# Fitting a helical minibinder to an HU family protein

The target was an HU family DNA-binding protein from Bacteroidaceae: MNGEEFLSLLSEKTKCDGKETARMVSCLTEMIIGGLQDGKSVSLHGLGTFEVRKKLERIVVNPSTGKRTLFPPKLVVGFRPSVSLKEKVGVVSDKK

The starting design was a minibinder of 63 residues: SSEELQKLSKKTIKAAEEGDREKASKYFSEFIKELEKEEMYELIIYMSGYLWGKIALNKLLNN

A model of the two together, with the target as the first chain:
């Protein structure tokens, strides 16, 4: 499902205005990004926690040439689903 | 109810525009709880995927 399809479905099912639902989601996205840029985790009840994770240094060897490539450590964004969200995924899957 | 969802949406937007992350998070969590009460579980799952996709692709966060 693409973003336009999601926003339309959200507006239709909730009977909220389409521009308002799009604005709400945009505002939330910016809020989460801002919190992560400030070095904070952002938790939303019922969804989960958005956090910054540290990817460790890695060395990869090209099996064809034996050449080693160093991938330095970096910070990446991660998402940890809540237990509540994981349970809802199970309920939806069990229906079909 | 749709009336409660509309109220929570407006409150979430207002709090976010004011830069109050705590209030925006609180109102949005209540929005999610209302979706749960209405048994709109697929919307909650889709919302998580949509938000995650937007945030994960944000270049300002990925060095």
């Amino acid at each position: 499902m693409n973003g336009e399809e999601f926003l339309s479905l959200l507006s239709e099912k909730t009977k909220c205005d389409g521009k308002e639902t799009a604005r709400m989601v945009s505002c939330l996205t910016e809020m989460i990004i801002g919190g992560l840029q400030d070095g904070k985790s952002v938790s939303l009840h019922g969804l989960g926690t958005f956090e910054v994770r540290k990817k460790l240094e890695r060395i990869v060897v090209n099996p064809s040439t034996g050449k080693r490539t160093l991938f330095p450590p970096k910070l990446v964004v991660g998402f940890r689903p809540s237990v509540s969200l994981k349970e809802k995924v199970g309920v939806v899957s069990d229906k079909k | 109810s749709s009336e409660e969802l509309q109220k929570l949406s407006k409150k979430t937007i207002k709090a976010a525009e004011e830069g109050d992350r705590e209030k925006a998070s609180k109102y949005f969590s209540e929005f999610i709880k209302e979706l749960e009460k209405e048994e709109m579980y697929e919307l909650i799952i889709y919302m998580s995927g949509y938000l995650w996709g937007k945030i994960a692709l944000n270049k300002l966060l990925n060095n």

The site was a broad hydrophobic surface with charged edges. The binder's first helix lay across target Thr14, Glu20, Arg23 and Met24. Its second covered target Leu28 and the stretch from Leu44 to Leu47, while its third reached target Phe6, Phe50 and Phe79.

Every gain, loss or unchanged result below, like every structure, was computed rather than measured. Each mutant was compared with the parent sequence, meaning the best design up to that point, and only an improvement was carried forward.

## The hydrophobic centre

The first mutant combined F28Q in helix 2 with Y46T in helix 3 and was predicted to bind more weakly. Binder Phe28 had touched target Met24, Leu28, Leu44 and Leu47, whereas glutamine reached only Leu28 and Leu44. Binder Thr46 lost the tyrosine's contact with target Leu9. Both replacements removed a ring from a nonpolar surface, so either could have been responsible.

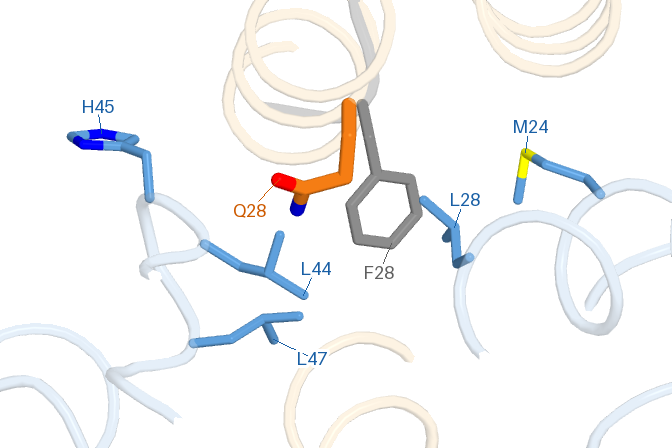
F28Q beside target Met24, Leu28, Leu44 and Leu47, with the old side chain gray, the new one orange and target residues blue. Dashes in these pictures mark polar contacts in a single prediction; the text follows the consensus of the predictions, so the two can differ.

With S48Y and Y50F, both in helix 3, predicted affinity fell. Binder Tyr48 kept the serine's contact with target Phe79 and added Leu47 and Leu85, while binder Phe50 still met target Gly3, Phe6 and Val25. These contacts did not explain the decline.

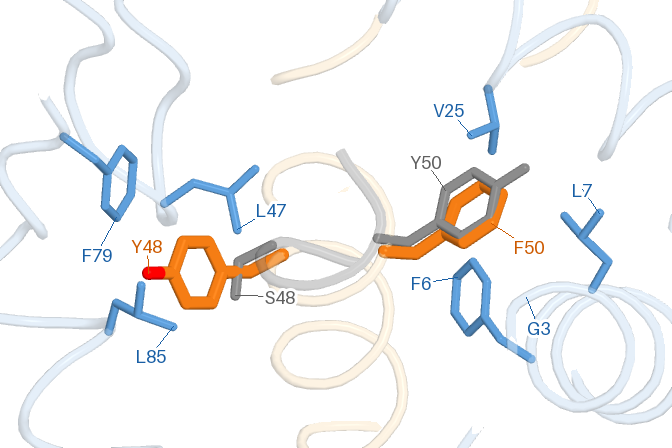
S48Y and Y50F with target Gly3, Phe6, Val25, Leu47, Phe79 and Leu85.

S48A alone left predicted binding about the same. Alanine touched target Leu47 as well as Phe79, and the result suggested that the serine hydroxyl contributed little. The parent sequence kept Ser48.

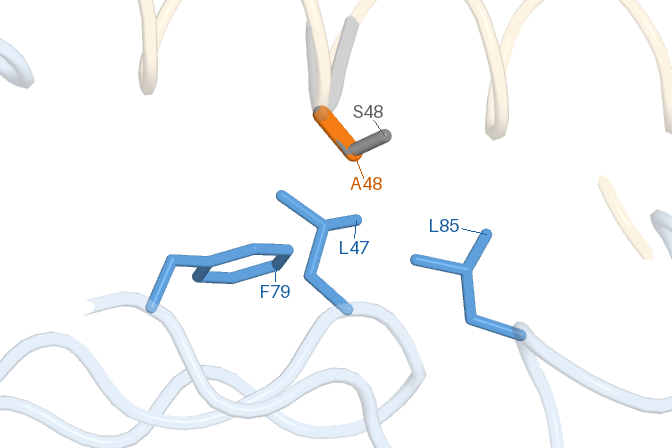
S48A near target Leu47, Phe79 and Leu85.

F28E was predicted to weaken binding. Like glutamine, glutamate lost target Met24 and Leu47, and binder Ser29 lost its hydrogen bond to the backbone of target His45. This single replacement pointed to the ring's importance, since a carboxylate is costly to strip of water and gains little among leucines.

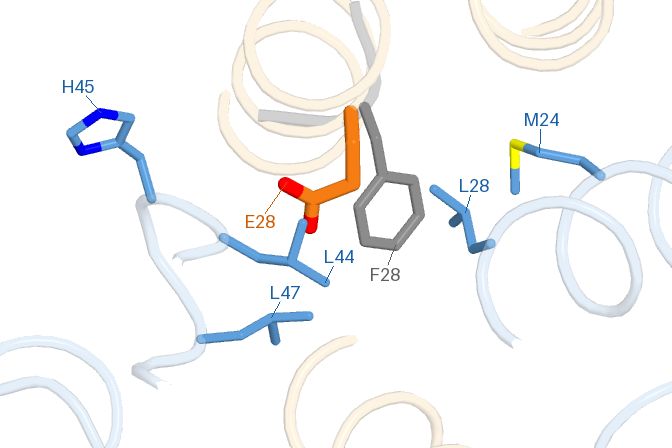
F28E among target Met24, Leu28, Leu44, His45 and Leu47.

## Around the target's His45–Gly46 loop

S29D in helix 2 made little difference to predicted affinity and was not retained. Aspartate preserved the hydrogen bond to the backbone of target His45 and also rested against that residue, while binder Lys33 lost contact with it. Either small polar side chain seemed adequate here.

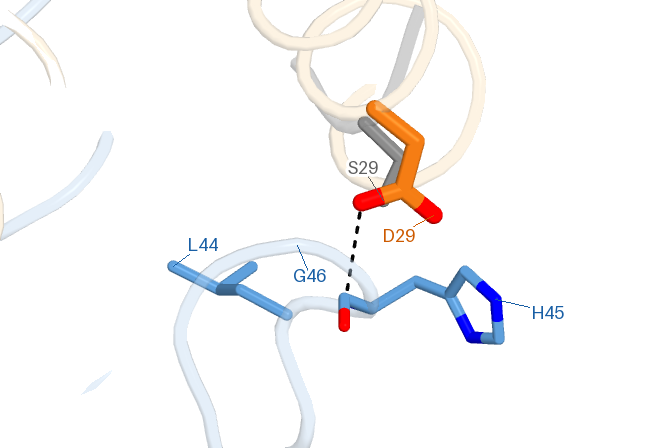
S29D beside target Leu44, His45 and Gly46.

Pairing K33D in helix 2 with L43R in helix 3 was predicted to diminish binding greatly. Binder Lys33 had touched target His45, and binder Leu43 had lain against target Leu9, Leu10 and Lys13. The mutant could not be placed reliably, so its contacts were unknown. Arginine would plausibly be unwelcome beside leucines and a lysine, but its effect was not isolated.

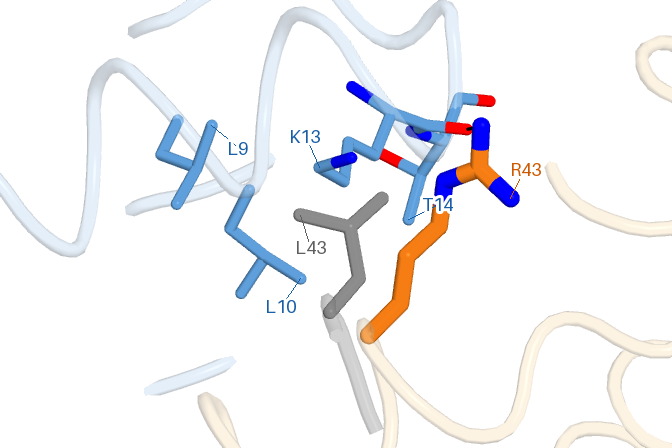
L43R with target Leu9, Leu10, Lys13 and Thr14.

E36Y in helix 2, together with N63Q at the C-terminus, was predicted to strengthen binding. Binder Glu36 had formed a salt bridge with target Lys88 and a hydrogen bond with Ser84. Tyrosine instead lay against target Gly46 and Ser84 and hydrogen-bonded to the backbones of Gly46 and Leu85. Binder residue 63 only grazed the target in either form, making the tyrosine the likelier, though unproven, cause. Both replacements entered the parent sequence.

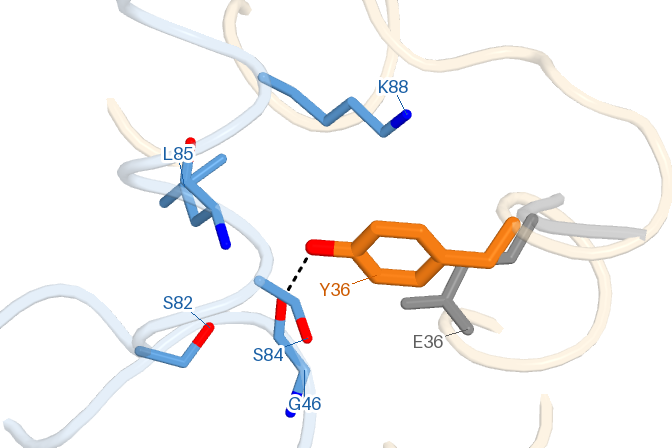
E36Y among target Gly46, Ser84, Leu85 and Lys88.

## Across the three binder helices

A mutant carrying A16Y and Y50A was inferior by the score. In helix 1, binder Tyr16 added target Met31 to the existing Cys27 contact. In helix 3, binder Ala50 kept target Phe6 but gave up Gly3 and Val25. Uncovering that patch may have outweighed any gain.

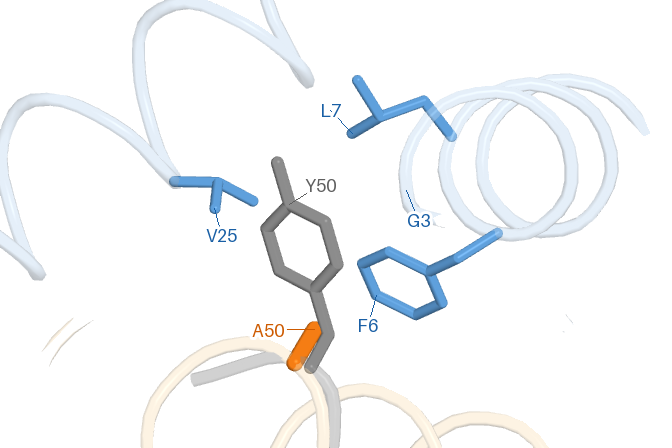
Y50A facing target Gly3, Phe6, Leu7 and Val25.

Q6N in helix 1 and S48K in helix 3 lowered predicted affinity. Binder Asn6 retained both the hydrogen bond to the backbone of target Lys15 and the contact with Cys16. Binder Lys48 reached target Leu85 in addition to Leu47 and Phe79. A charge in such nonpolar surroundings was a plausible cost, although binder Thr12 and Phe28 also lost target Met24.

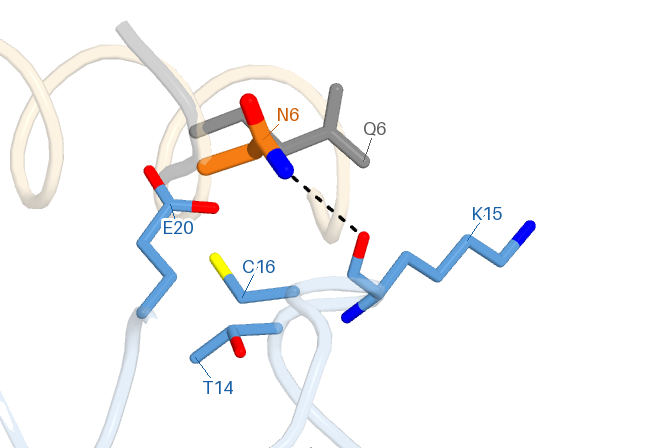
Q6N near target Thr14, Lys15, Cys16 and Glu20.

When I32L and Y36T were made in helix 2, predicted affinity fell sharply. The binder shifted, and its residue 32 left target Gly46 to form a backbone hydrogen bond with target Lys88. Binder Thr36 made neither of the tyrosine's hydrogen bonds and merely brushed target Lys13. The original pair probably helped seat the helix.

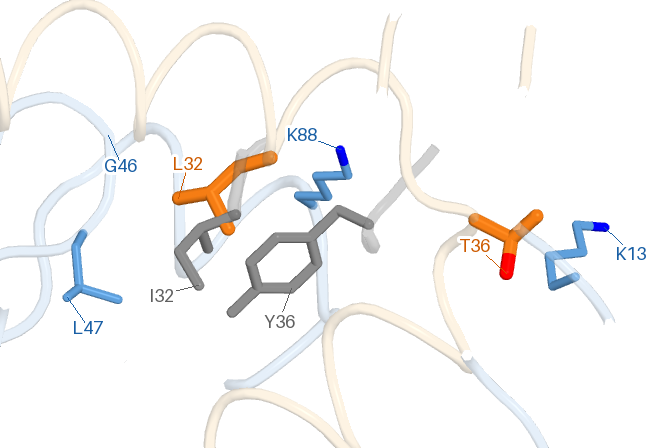
I32L and Y36T, with the old binder laid onto the new pose, near target Lys13, Gly46, Leu47 and Lys88.

The helix 3 replacements M47V and I55D were predicted to weaken binding severely. Binder Val47 kept target Phe6 but lost Leu10. Binder Ile55 had rested on target Ile32 and Phe50, whereas aspartate found no stable partner, as might be expected for a charge facing an oily surface.

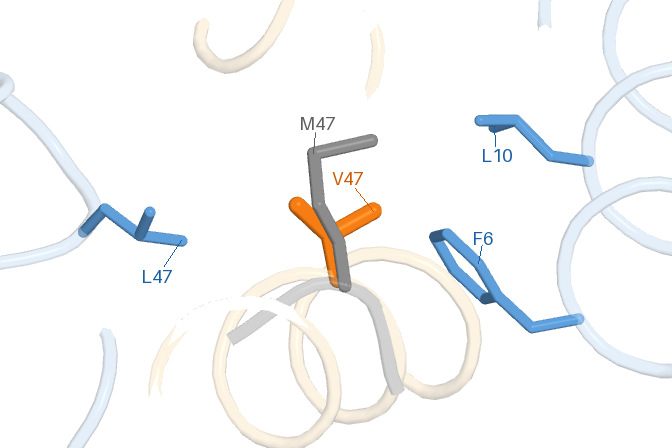
M47V beside target Phe6, Leu10 and Leu47.

The mutant with F28L and M47L was predicted to bind far more weakly. Binder Leu28 held target Leu28 and Leu44 but lost Met24, and binder Leu47 held target Phe6 but lost Leu10. Both side chains remained hydrophobic, which suggested that shape and reach mattered too.

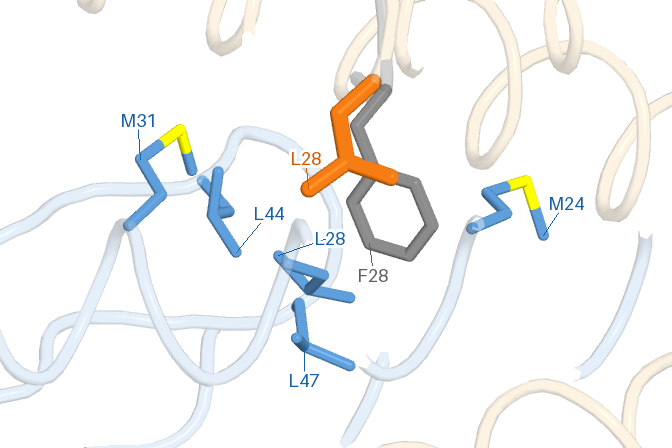
F28L among target Met24, Leu28, Met31, Leu44 and Leu47.

## The helix 1 edge

L5F was predicted to boost binding and joined the parent sequence. Phenylalanine touched target Thr14, as leucine had, perhaps covering it more fully. Elsewhere, binder Ser9 gained a hydrogen bond to target Glu20 and binder Ile32 reached target Leu47, so part of the benefit may have been indirect.

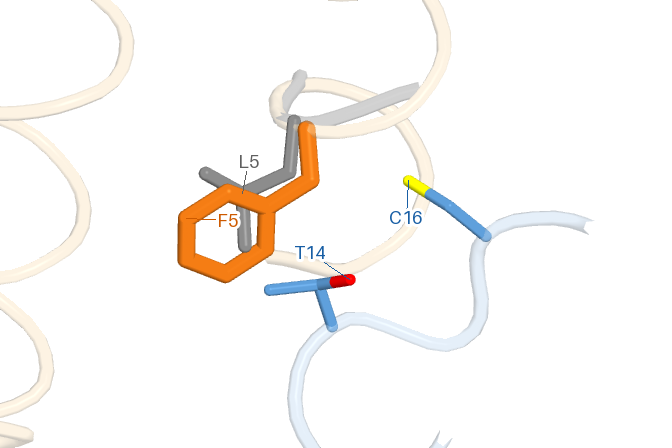
L5F next to target Thr14 and Cys16.

With Q6K and M47L, predicted affinity rose, and both were carried forward. Binder Lys6 gave up the hydrogen bond to target Lys15 and only skimmed the surface. Binder Leu47 kept target Phe6 and exchanged Leu10 for target Leu47, while binder Leu51 and Leu60 gained target Leu28 and Gln37, respectively. Neither replacement could be credited alone, but this tolerance of M47L cast suspicion on F28L in the earlier pair.

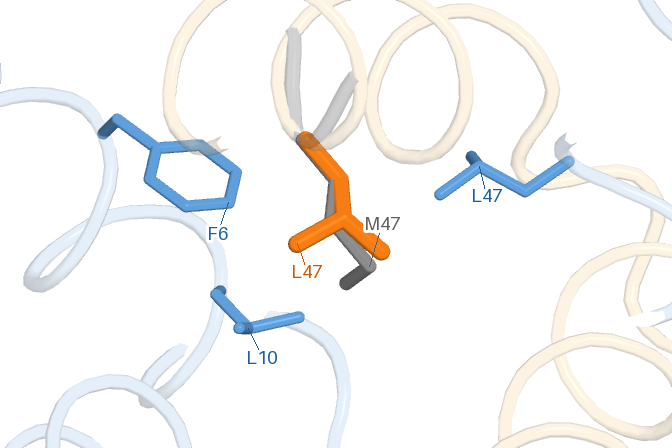
M47L with target Phe6, Leu10 and Leu47.

S2M with I13K proved far inferior by the score. Binder Met2 added target Thr14 to its Lys15 contact. Binder Lys13 kept the isoleucine's contacts with target Glu20, Arg23 and Met24 and formed a salt bridge with Glu20, but binder Lys10 lost its own bridge to that residue. The mutant may simply have traded ion pairs while placing a positive charge awkwardly near target Arg23 and Met24.

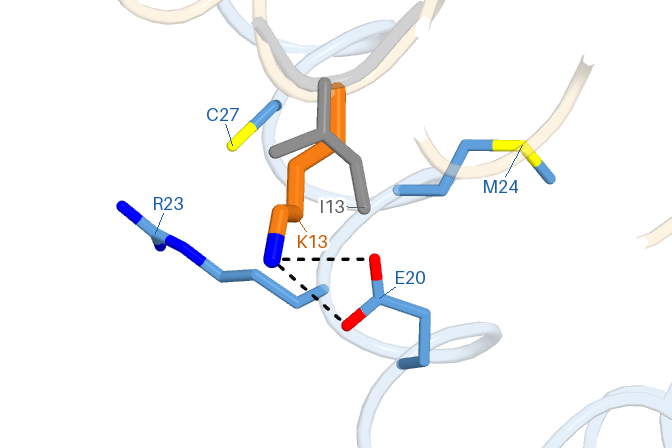
I13K facing target Glu20, Arg23, Met24 and Cys27.

## The inner faces of helices 2 and 3

Y50T and N58S together were predicted to diminish binding. Like alanine before it, binder Thr50 touched target Phe6 but not Gly3 or Val25. Binder Ser58, in the loop after helix 3, still met target Ile33, so the missing ring seemed the likelier cause.

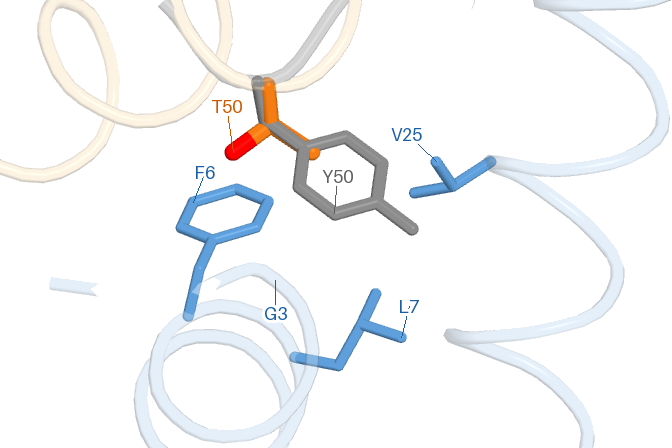
Y50T near target Gly3, Phe6, Leu7 and Val25.

The F28I mutant was predicted to bind more weakly. Isoleucine kept target Met24 and Leu28 but lost Leu44. The other replacements at this position had kept target Leu44 and lost Met24, suggesting that, of those tried, only phenylalanine could span the patch.

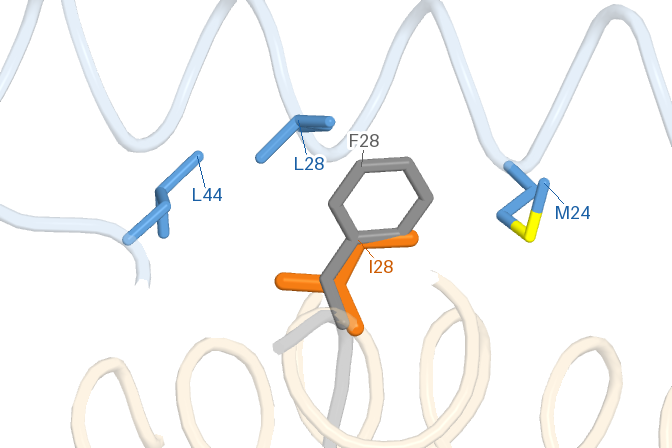
F28I beside target Met24, Leu28 and Leu44.

S25W in helix 2 caused a large fall in predicted affinity. Serine had made only glancing contacts, whereas tryptophan pressed against target Met31, Ile32, Val42 and Leu44. Meanwhile, binder Arg21 and Ser29 no longer rested against target Gly35 and His45, respectively. The bulky ring may have disturbed the fit of its neighbours.

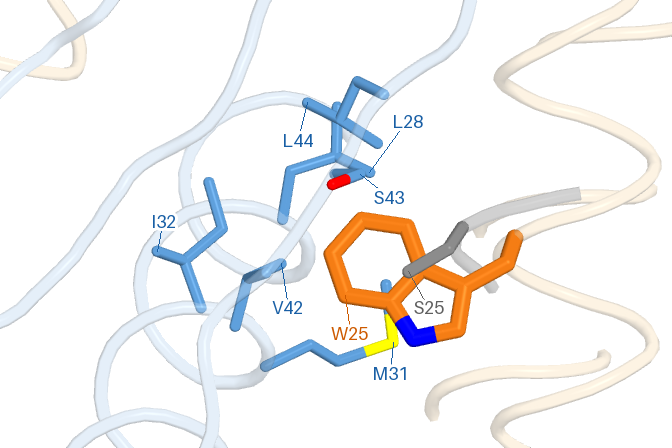
S25W among target Met31, Ile32, Val42 and Leu44.

## The whole interface

The best design carried L5F, Q6K, E36Y, M47L and N63Q. Its interface was modelled with confidence, and it was predicted to bind far more tightly than the starting design.

Its sequence was: SSEEFKKLSKKTIKAAEEGDREKASKYFSEFIKELYKEEMYELIIYLSGYLWGKIALNKLLNQ

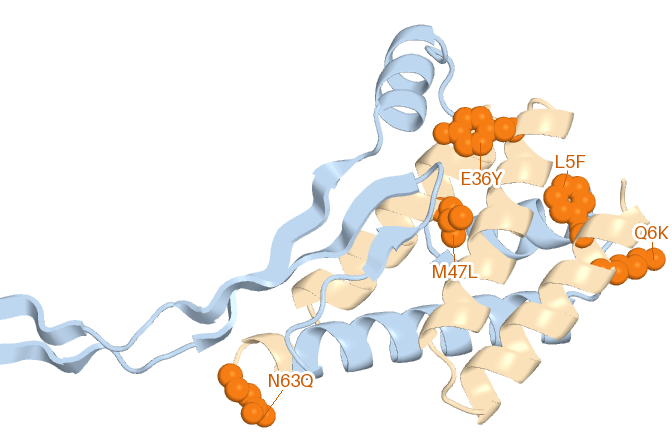
The final complex, with the target pale blue, the binder pale orange and the side chains that differ from the start as orange spheres.

The predictions favored a closely fitted hydrophobic centre. The clearest preference was for phenylalanine at binder position 28, spanning target Met24, Leu28 and Leu44. Paired replacements gave less direct support for binder Leu43, Tyr50 and Ile55, with leucine acceptable at position 47. Binder Trp52 covered target Phe50 and Phe79 but was never varied.

Toward the edges, the predictions favored phenylalanine at binder position 5 and, probably, a tyrosine at 36 able to hydrogen-bond to the target backbone. The best design also kept binder Ile13 and the salt bridges from binder Lys10, Glu17 and Arg21 to target Glu20, Arg23 and Asp38, respectively.

Small side chains appeared to suit binder positions 25 and 48, where larger ones added contacts but accompanied weaker predicted binding. The changes to avoid, by these predictions, were extra bulk at those positions, charges facing the target's nonpolar patches, and trimming the aromatic rings that covered them.